Side-chain replacements in a nanobody against a YhbY family protein

The target is a YhbY family putative RNA-binding protein from Bacillota.

Target sequence: MLTNKQKKYLRSEAHSLNPIFQIGKDGTSTKQINSINDALKVKELIKVKLLGTCPQSINEVSIDICSKTRAEVVHIIGHTIILYKQSEKRIYKLP

Starting nanobody, numbered sequentially rather than by an antibody scheme: DVQLQASGGGSVQAGGSLRLSCVASQNLFIHAVLGWYRQVPGSQRERVALIVEDSTLYAGSVEGRFTISRDNAKNSIYLQMNNLKPEDSAVYYCRAYNNDDYWGQGTQVTVSS

Predicted structure:
Amino acid sequence: MLTNKQKKYLRSEAHSLNPIFQIGKDGTSTKQINSINDALKVKELIKVKLLGTCPQSINEVSIDICSKTRAEVVHIIGHTIILYKQSEKRIYKLP
Amino acid sequence: DVQLQASGGGSVQAGGSLRLSCVASQNLFIHAVLGWYRQVPGSQRERVALIVEDSTLYAGSVEGRFTISRDNAKNSIYLQMNNLKPEDSAVYYCRAYNNDDYWGQGTQVTVSS
């Protein structure tokens, strides 16, 4: 589980990132969850955006993604979720 | 409706090289997870290489020998396969995730010893 210091570091690193995924009318389907998990393996730190067509709340999306990928929420701002999961590449050096 | 067309497979002797190509019928590559997978009959498809934006990930068995790349202007991704081994023989599939999951039809790679 990320400490508050680690979350602050990752939020700073995420500032310049753009959302890779947009969760639309199908919500967090199995295919979408698998895509997010693969992207986490490649990049460790990503942004996911909810579209207005998404039938789930941002909290429901966050819970579903994290429970199924074992990612952690770094921050939620507006309709965007910042997610982190350490990969074998160890791209980010957490404080 | 998006279609992915894979090509570039063939037969080659061990130590040789091949370059696989995958072209999309529409421009959906910009914010997708893109990749190559391979399958030997009777087995599940295994991940070979992924590219997300400008970051890449390789299966350990191919790292240092294979290179995934993309050309957004041509709606294409590539897999450069060097120092091929008989165990690399498989049908290779390209894949693109946007908000949906798209697979190419596959291209056969056969490496003889």

All structures and binding effects described here are predicted by computation, and none has been measured at the bench.

1. What happens when the binder's CDR2 takes the replacement Glu53→Ile? Predicted affinity falls sharply from that of the starting design, which is the reference until a mutant improves on it. Glu53 forms a salt bridge with the target's Lys43, and isoleucine has no charge to offer in its place. That loss is a plausible cause, although the mutant cannot be placed on the target reliably enough to read its contacts.

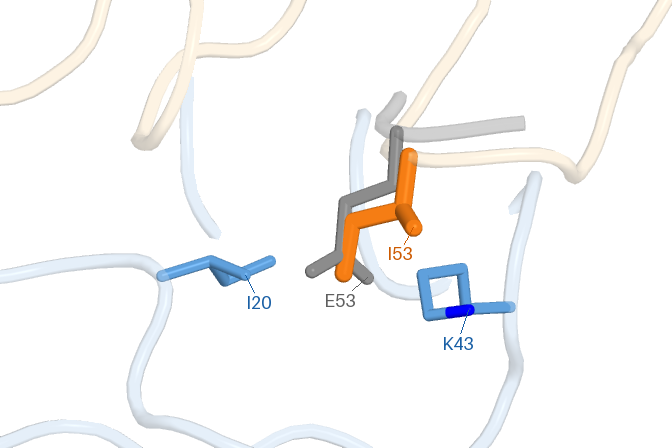
Glu53→Ile near the target's Ile20 and Lys43, with the old side chain in gray, the new one in orange and target residues in blue. In every panel, a dashed line is a polar contact in that particular model; the text goes by what most predictions agree on, which may be fewer bonds.

2. How does Leu57→Tyr, also in CDR2, fare? It comes out far behind the reference in the prediction. Leu57 rests against the target's Lys41, Val42 and Lys89, where a valine and the hydrocarbon stems of two lysines can suit an aliphatic side chain. The mutant has no dependable modelled pose, so it is only an inference that the larger, rigid ring fits poorly there.

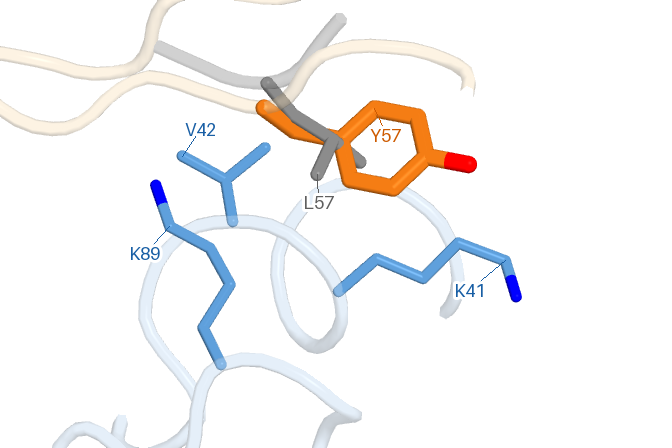
Leu57→Tyr beside the target's Lys41, Val42 and Lys89.

3. What does an aromatic side chain do at binder position 53, as in Glu53→Tyr? The result is a large drop in predicted affinity. Tyrosine can form hydrogen bonds but cannot reproduce the charge pairing with the target's Lys43, and the binding pose is again uncertain. Two quite different neutral residues now point toward the importance of the negative charge.

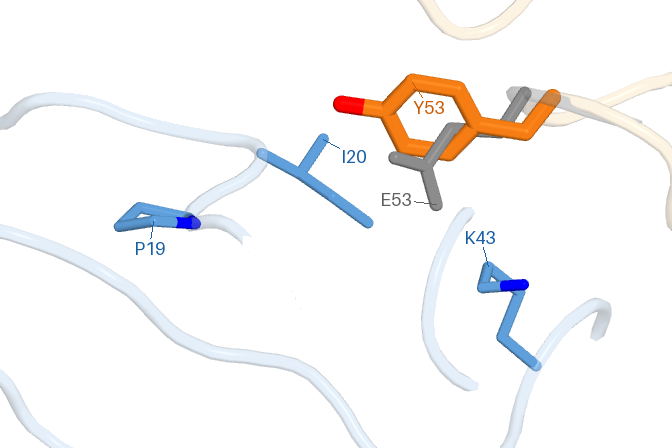
Glu53→Tyr with the target's Pro19, Ile20 and Lys43.

4. What is the effect of Thr56→Ala in CDR2? Predicted affinity rises, and this mutant becomes the reference. Both residues hydrogen-bond to the target's Lys89 through their backbone, so that contact does not need threonine's side chain. Over in CDR3, the binder's Asn99 gains hydrogen bonds to the target's Asp26 and Ser29. The benefit may therefore be indirect, with the smaller residue letting the nanobody settle a little differently.

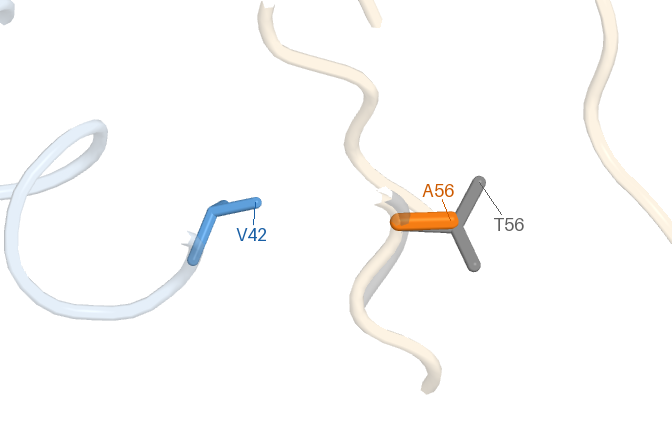
Thr56→Ala near the target's Val42.

5. With Ala56 carried forward, what follows from Asn99→Leu in CDR3? The mutant falls behind in the prediction. Leucine lies against the target's Gln22 but cannot keep the hydrogen bonds to Asp26 and Ser29. The binder's Tyr97 gains contact with the target's Phe21 and loses its packing against Asp38, while the target's Ser35 loses contact with binder Val33 and its bond to the backbone of binder Asn98. A nonpolar contact seems a poor trade for this polar network.

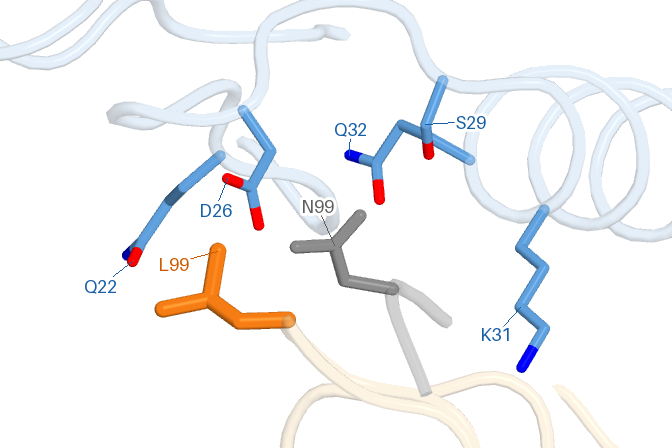
Asn99→Leu among the target's Gln22, Asp26, Ser29, Lys31 and Gln32.

6. How does the CDR3 replacement Tyr97→Met compare with the reference? Its predicted affinity is lower. Tyr97 sits against Ser35 and Asp38 on a target helix and hydrogen-bonds to Asp38, whereas methionine keeps only the Ser35 contact. The binder's Asn98 also leaves the target's Phe21, and Asn99 loses its bonds to Asp26 and Ser29. A polar link to Asp38 may help hold the whole loop in place.

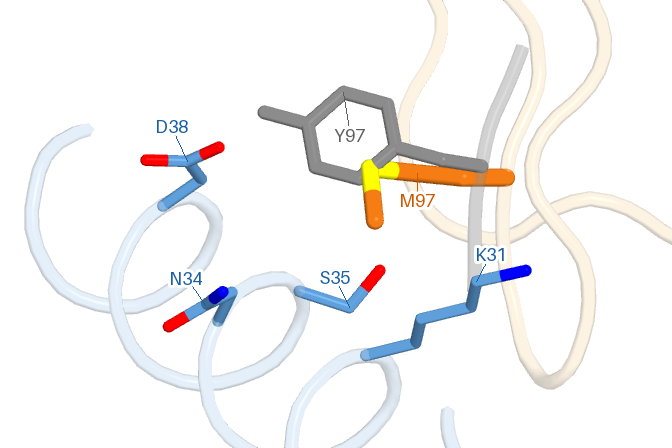
Tyr97→Met with the target's Lys31, Asn34, Ser35 and Asp38.

7. Where does Leu57→Phe leave the binder? It lands far behind the reference in the prediction. Leucine's contacts with the target's Lys41, Val42 and Lys89 give way to a complex too uncertain to interpret. Since phenylalanine fares as tyrosine does, the likely difficulty is the ring they share rather than tyrosine's hydroxyl.

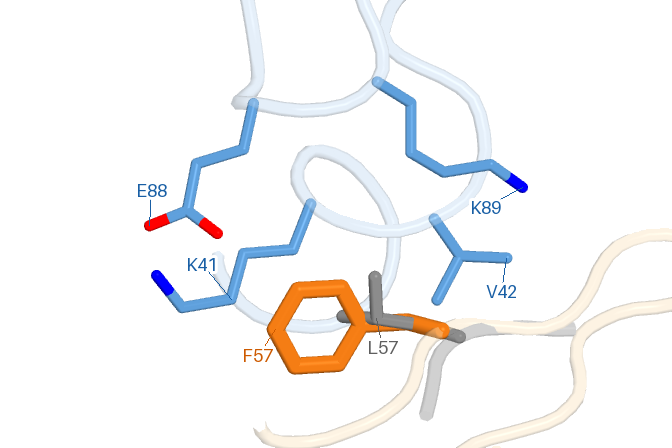
Leu57→Phe beside the target's Lys41, Val42, Glu88 and Lys89.

8. What comes of placing a positive charge in CDR3 with Tyr97→Lys? This mutant comes out ahead in the prediction and becomes the reference, carrying Ala56 and Lys97. Lysine preserves the packing against the target's Ser35 and Asp38, and makes a salt bridge to Asp38 where tyrosine makes a hydrogen bond. It also touches and hydrogen-bonds to the target's Asn34, while the binder's Val33 gains contacts with Asp38 and Ala39. A long stem with a charged tip appears well matched to this helix face.

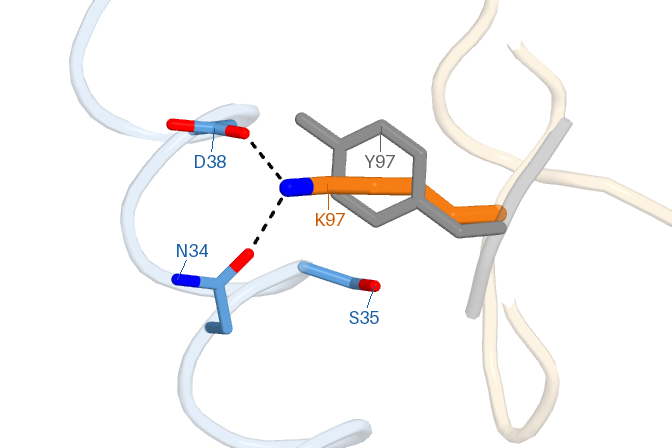
Tyr97→Lys against the target's Asn34, Ser35 and Asp38.

9. How does the binder respond to Phe29→Ser in CDR1? Predicted affinity is essentially unchanged, and the reference keeps Phe29. Neither side chain makes a lasting contact with the target, which probably explains why such a large change in size and polarity matters so little.

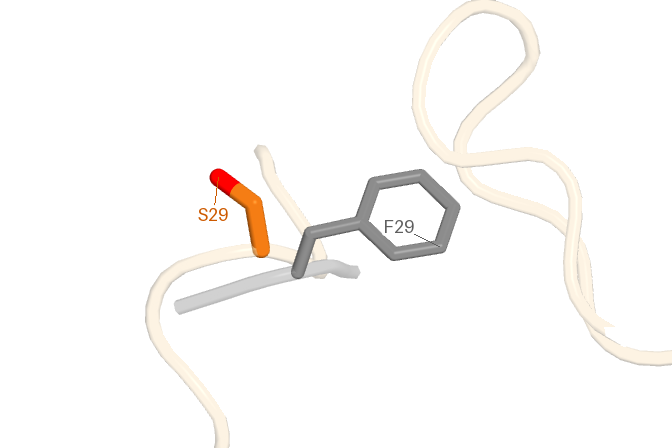
Phe29→Ser, with no target residue close enough to be drawn.

10. What does Asn98→Trp in CDR3 bring? It brings a steep fall in predicted affinity. Asn98 lies against the target's Phe21, hydrogen-bonds to Gln32 and bonds through its backbone to Ser35, whereas tryptophan only grazes Gln32. Binder residues Ala32, Val33 and Glu53 lose contacts with the target's Phe21, Ser35 and Ile20, respectively. Binder His31 now reaches Ile20, and binder Asp100 pairs with the target's Lys31, but these gains do not compensate. The bulky indole seems to unsettle a closely fitted spot.

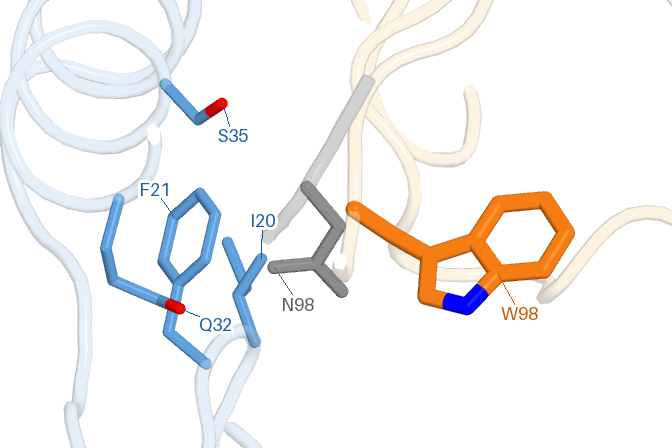
Asn98→Trp among the target's Ile20, Phe21, Gln32 and Ser35.

11. What about Asn98→Tyr? The prediction puts it far behind the reference. Tyrosine retains the contact with the target's Phe21 and the backbone bond to Ser35, and it trades the Gln32 hydrogen bond for one to the backbone of Ile20. As with tryptophan, the binder's Ala32 and Val33 lose contacts while His31 and Asp100 gain them. Both rings give up the Gln32 bond and disturb CDR1 packing, suggesting that asparagine's small size and amide group both matter.

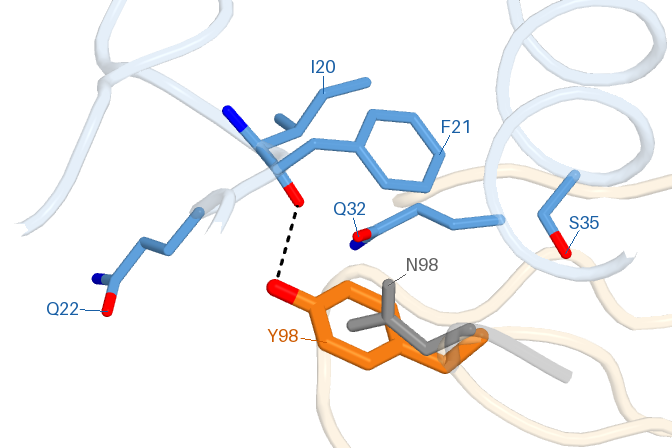
Asn98→Tyr with the target's Ile20, Phe21, Gln22, Gln32 and Ser35.

12. How does Glu53→Ile behave with Ala56 and Lys97 in place? Predicted affinity again drops a long way. In this reference Glu53 leans on the target's Ile20 as well as pairing with Lys43, while isoleucine merely brushes Ile20. The binder's Ser55 picks up a hydrogen bond to Lys43 and its His31 one to the Ile20 backbone, but Ala32 and Asn98 part from the target's Phe21, and Val33 from Ser35. Neutral hydrogen bonds apparently cannot make up for the salt bridge and the lost packing.

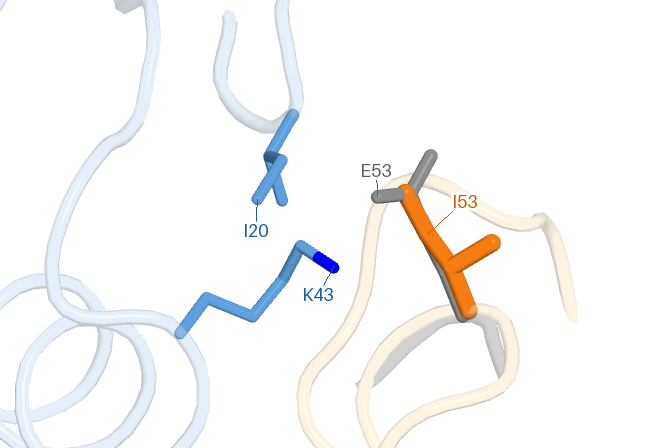
Glu53→Ile beside the target's Ile20 and Lys43.

13. What is the outcome of His31→Phe in CDR1? Predicted affinity rises, and Phe31 joins Ala56 and Lys97 in the new reference. Neither histidine nor phenylalanine holds a steady contact with the target here, so the contacts do not explain the gain.

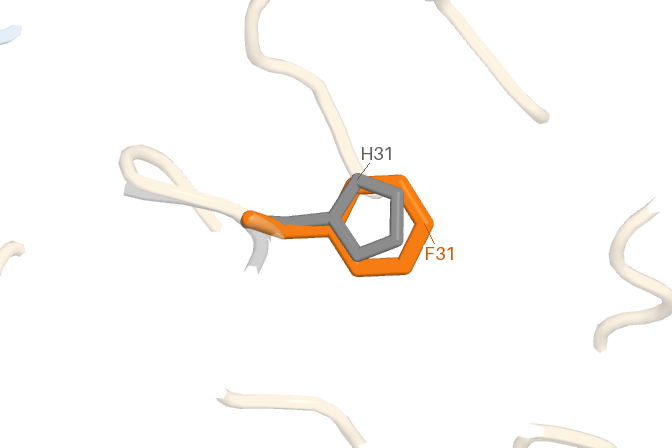
His31→Phe, with no target residue near enough to be shown.

14. What happens when an amide in CDR3 becomes an acid, in Asn99→Asp? The mutant is about level with the reference in the prediction, and Asn99 stays. The hydrogen bonds to the target's Asp26 and Ser29 disappear, leaving only glancing contact with Ser29, Lys31 and Gln32. Those bonds therefore look dispensable, and leucine's earlier setback may owe more to its nonpolar character or its effect on neighboring contacts.

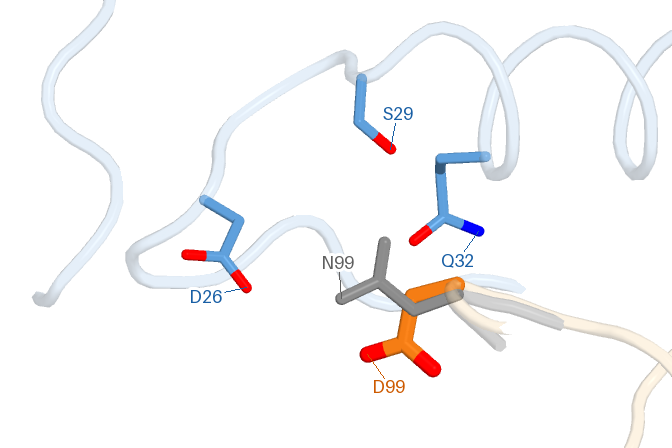
Asn99→Asp near the target's Asp26, Ser29 and Gln32.

15. How does Lys97→Leu compare with the reference? It trails by a wide margin in predicted affinity. Leucine still touches the target's Ser35 but loses both the packing and the salt bridge with Asp38. The binder's Arg95 pairs with Asp38 instead, and its Asn99 and Asp100 find partners in the target's Gln32 and Lys31. However, binder Asn98 loses its hold on Phe21 and Gln32, and Val33 leaves Ser35. As with methionine, a nonpolar residue here seems to cost contacts beyond its own.

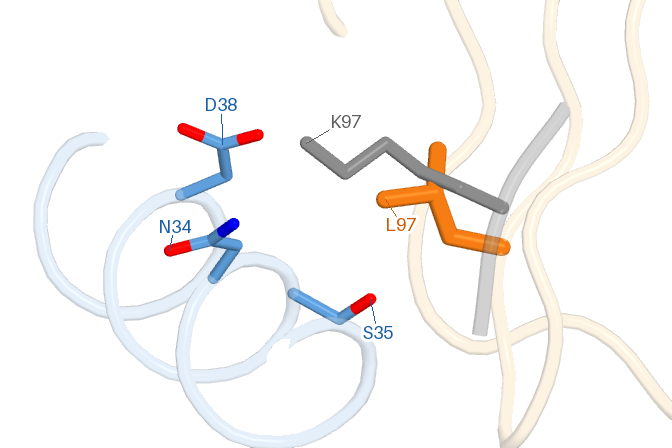
Lys97→Leu with the target's Asn34, Ser35 and Asp38.

16. What does Glu53→Tyr do in the current reference? The mutant comes out behind in the prediction, though by less than the same replacement in the starting design. Tyrosine maintains contact with the target's Ile20, and the binder's Ser55 gains a hydrogen bond to Lys43, but the salt bridge is gone. Every replacement tried at this position removes the charge and lowers predicted affinity, which supports a role for that pairing.

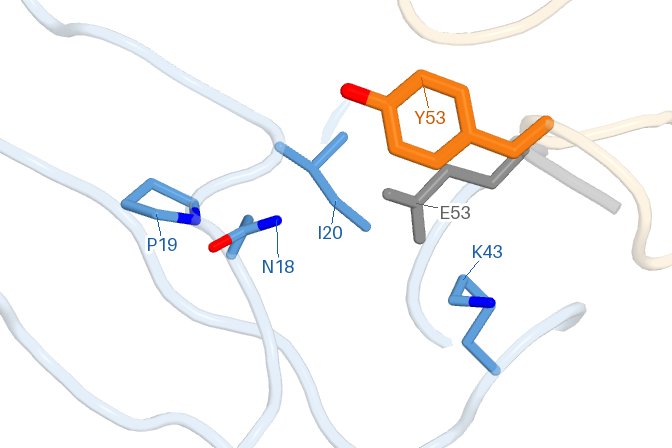
Glu53→Tyr among the target's Asn18, Pro19, Ile20 and Lys43.

The best design overall is the mutant from trial 13, which combines His31→Phe, Thr56→Ala and Tyr97→Lys. It comes out far ahead of the starting design in the prediction, and its interface is modelled with confidence.

Final sequence: DVQLQASGGGSVQAGGSLRLSCVASQNLFIFAVLGWYRQVPGSQRERVALIVEDSALYAGSVEGRFTISRDNAKNSIYLQMNNLKPEDSAVYYCRAKNNDDYWGQGTQVTVSS

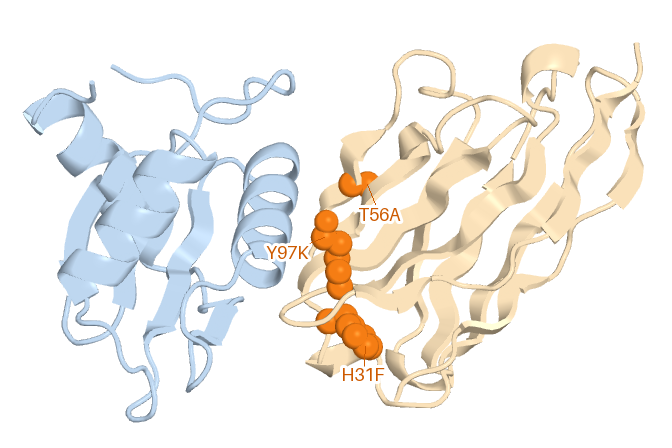
The whole final complex, with the target in pale blue, the binder in pale orange and the side chains that differ from the start as orange spheres.

Against this target, the predictions favor a nonpolar patch supported by two salt bridges. The binder's Val33, Leu50, Val52 and Leu57 cover the target helix from Ser35 to Lys43, and its Ala32 meets the target's Phe21, although of these positions only 57 is varied here. The salt bridges call for glutamate at binder position 53, facing the target's Lys43, and lysine at 97, facing Asp38.

The predictions also favor a compact asparagine at binder position 98, fitted among the target's Phe21, Gln32 and Ser35, and a small polar residue at 99, where asparagine and aspartate do about equally well. Alanine is preferred to threonine at 56, whose bond to the target comes from the backbone. Phenylalanine is preferred at 31 for reasons the contacts leave open, and position 29 tolerates serine. The changes to avoid are aromatic rings at 57 or 98, loss of the charge at 53, and nonpolar side chains at 97 or 99, all of which lower predicted affinity even when new contacts appear elsewhere.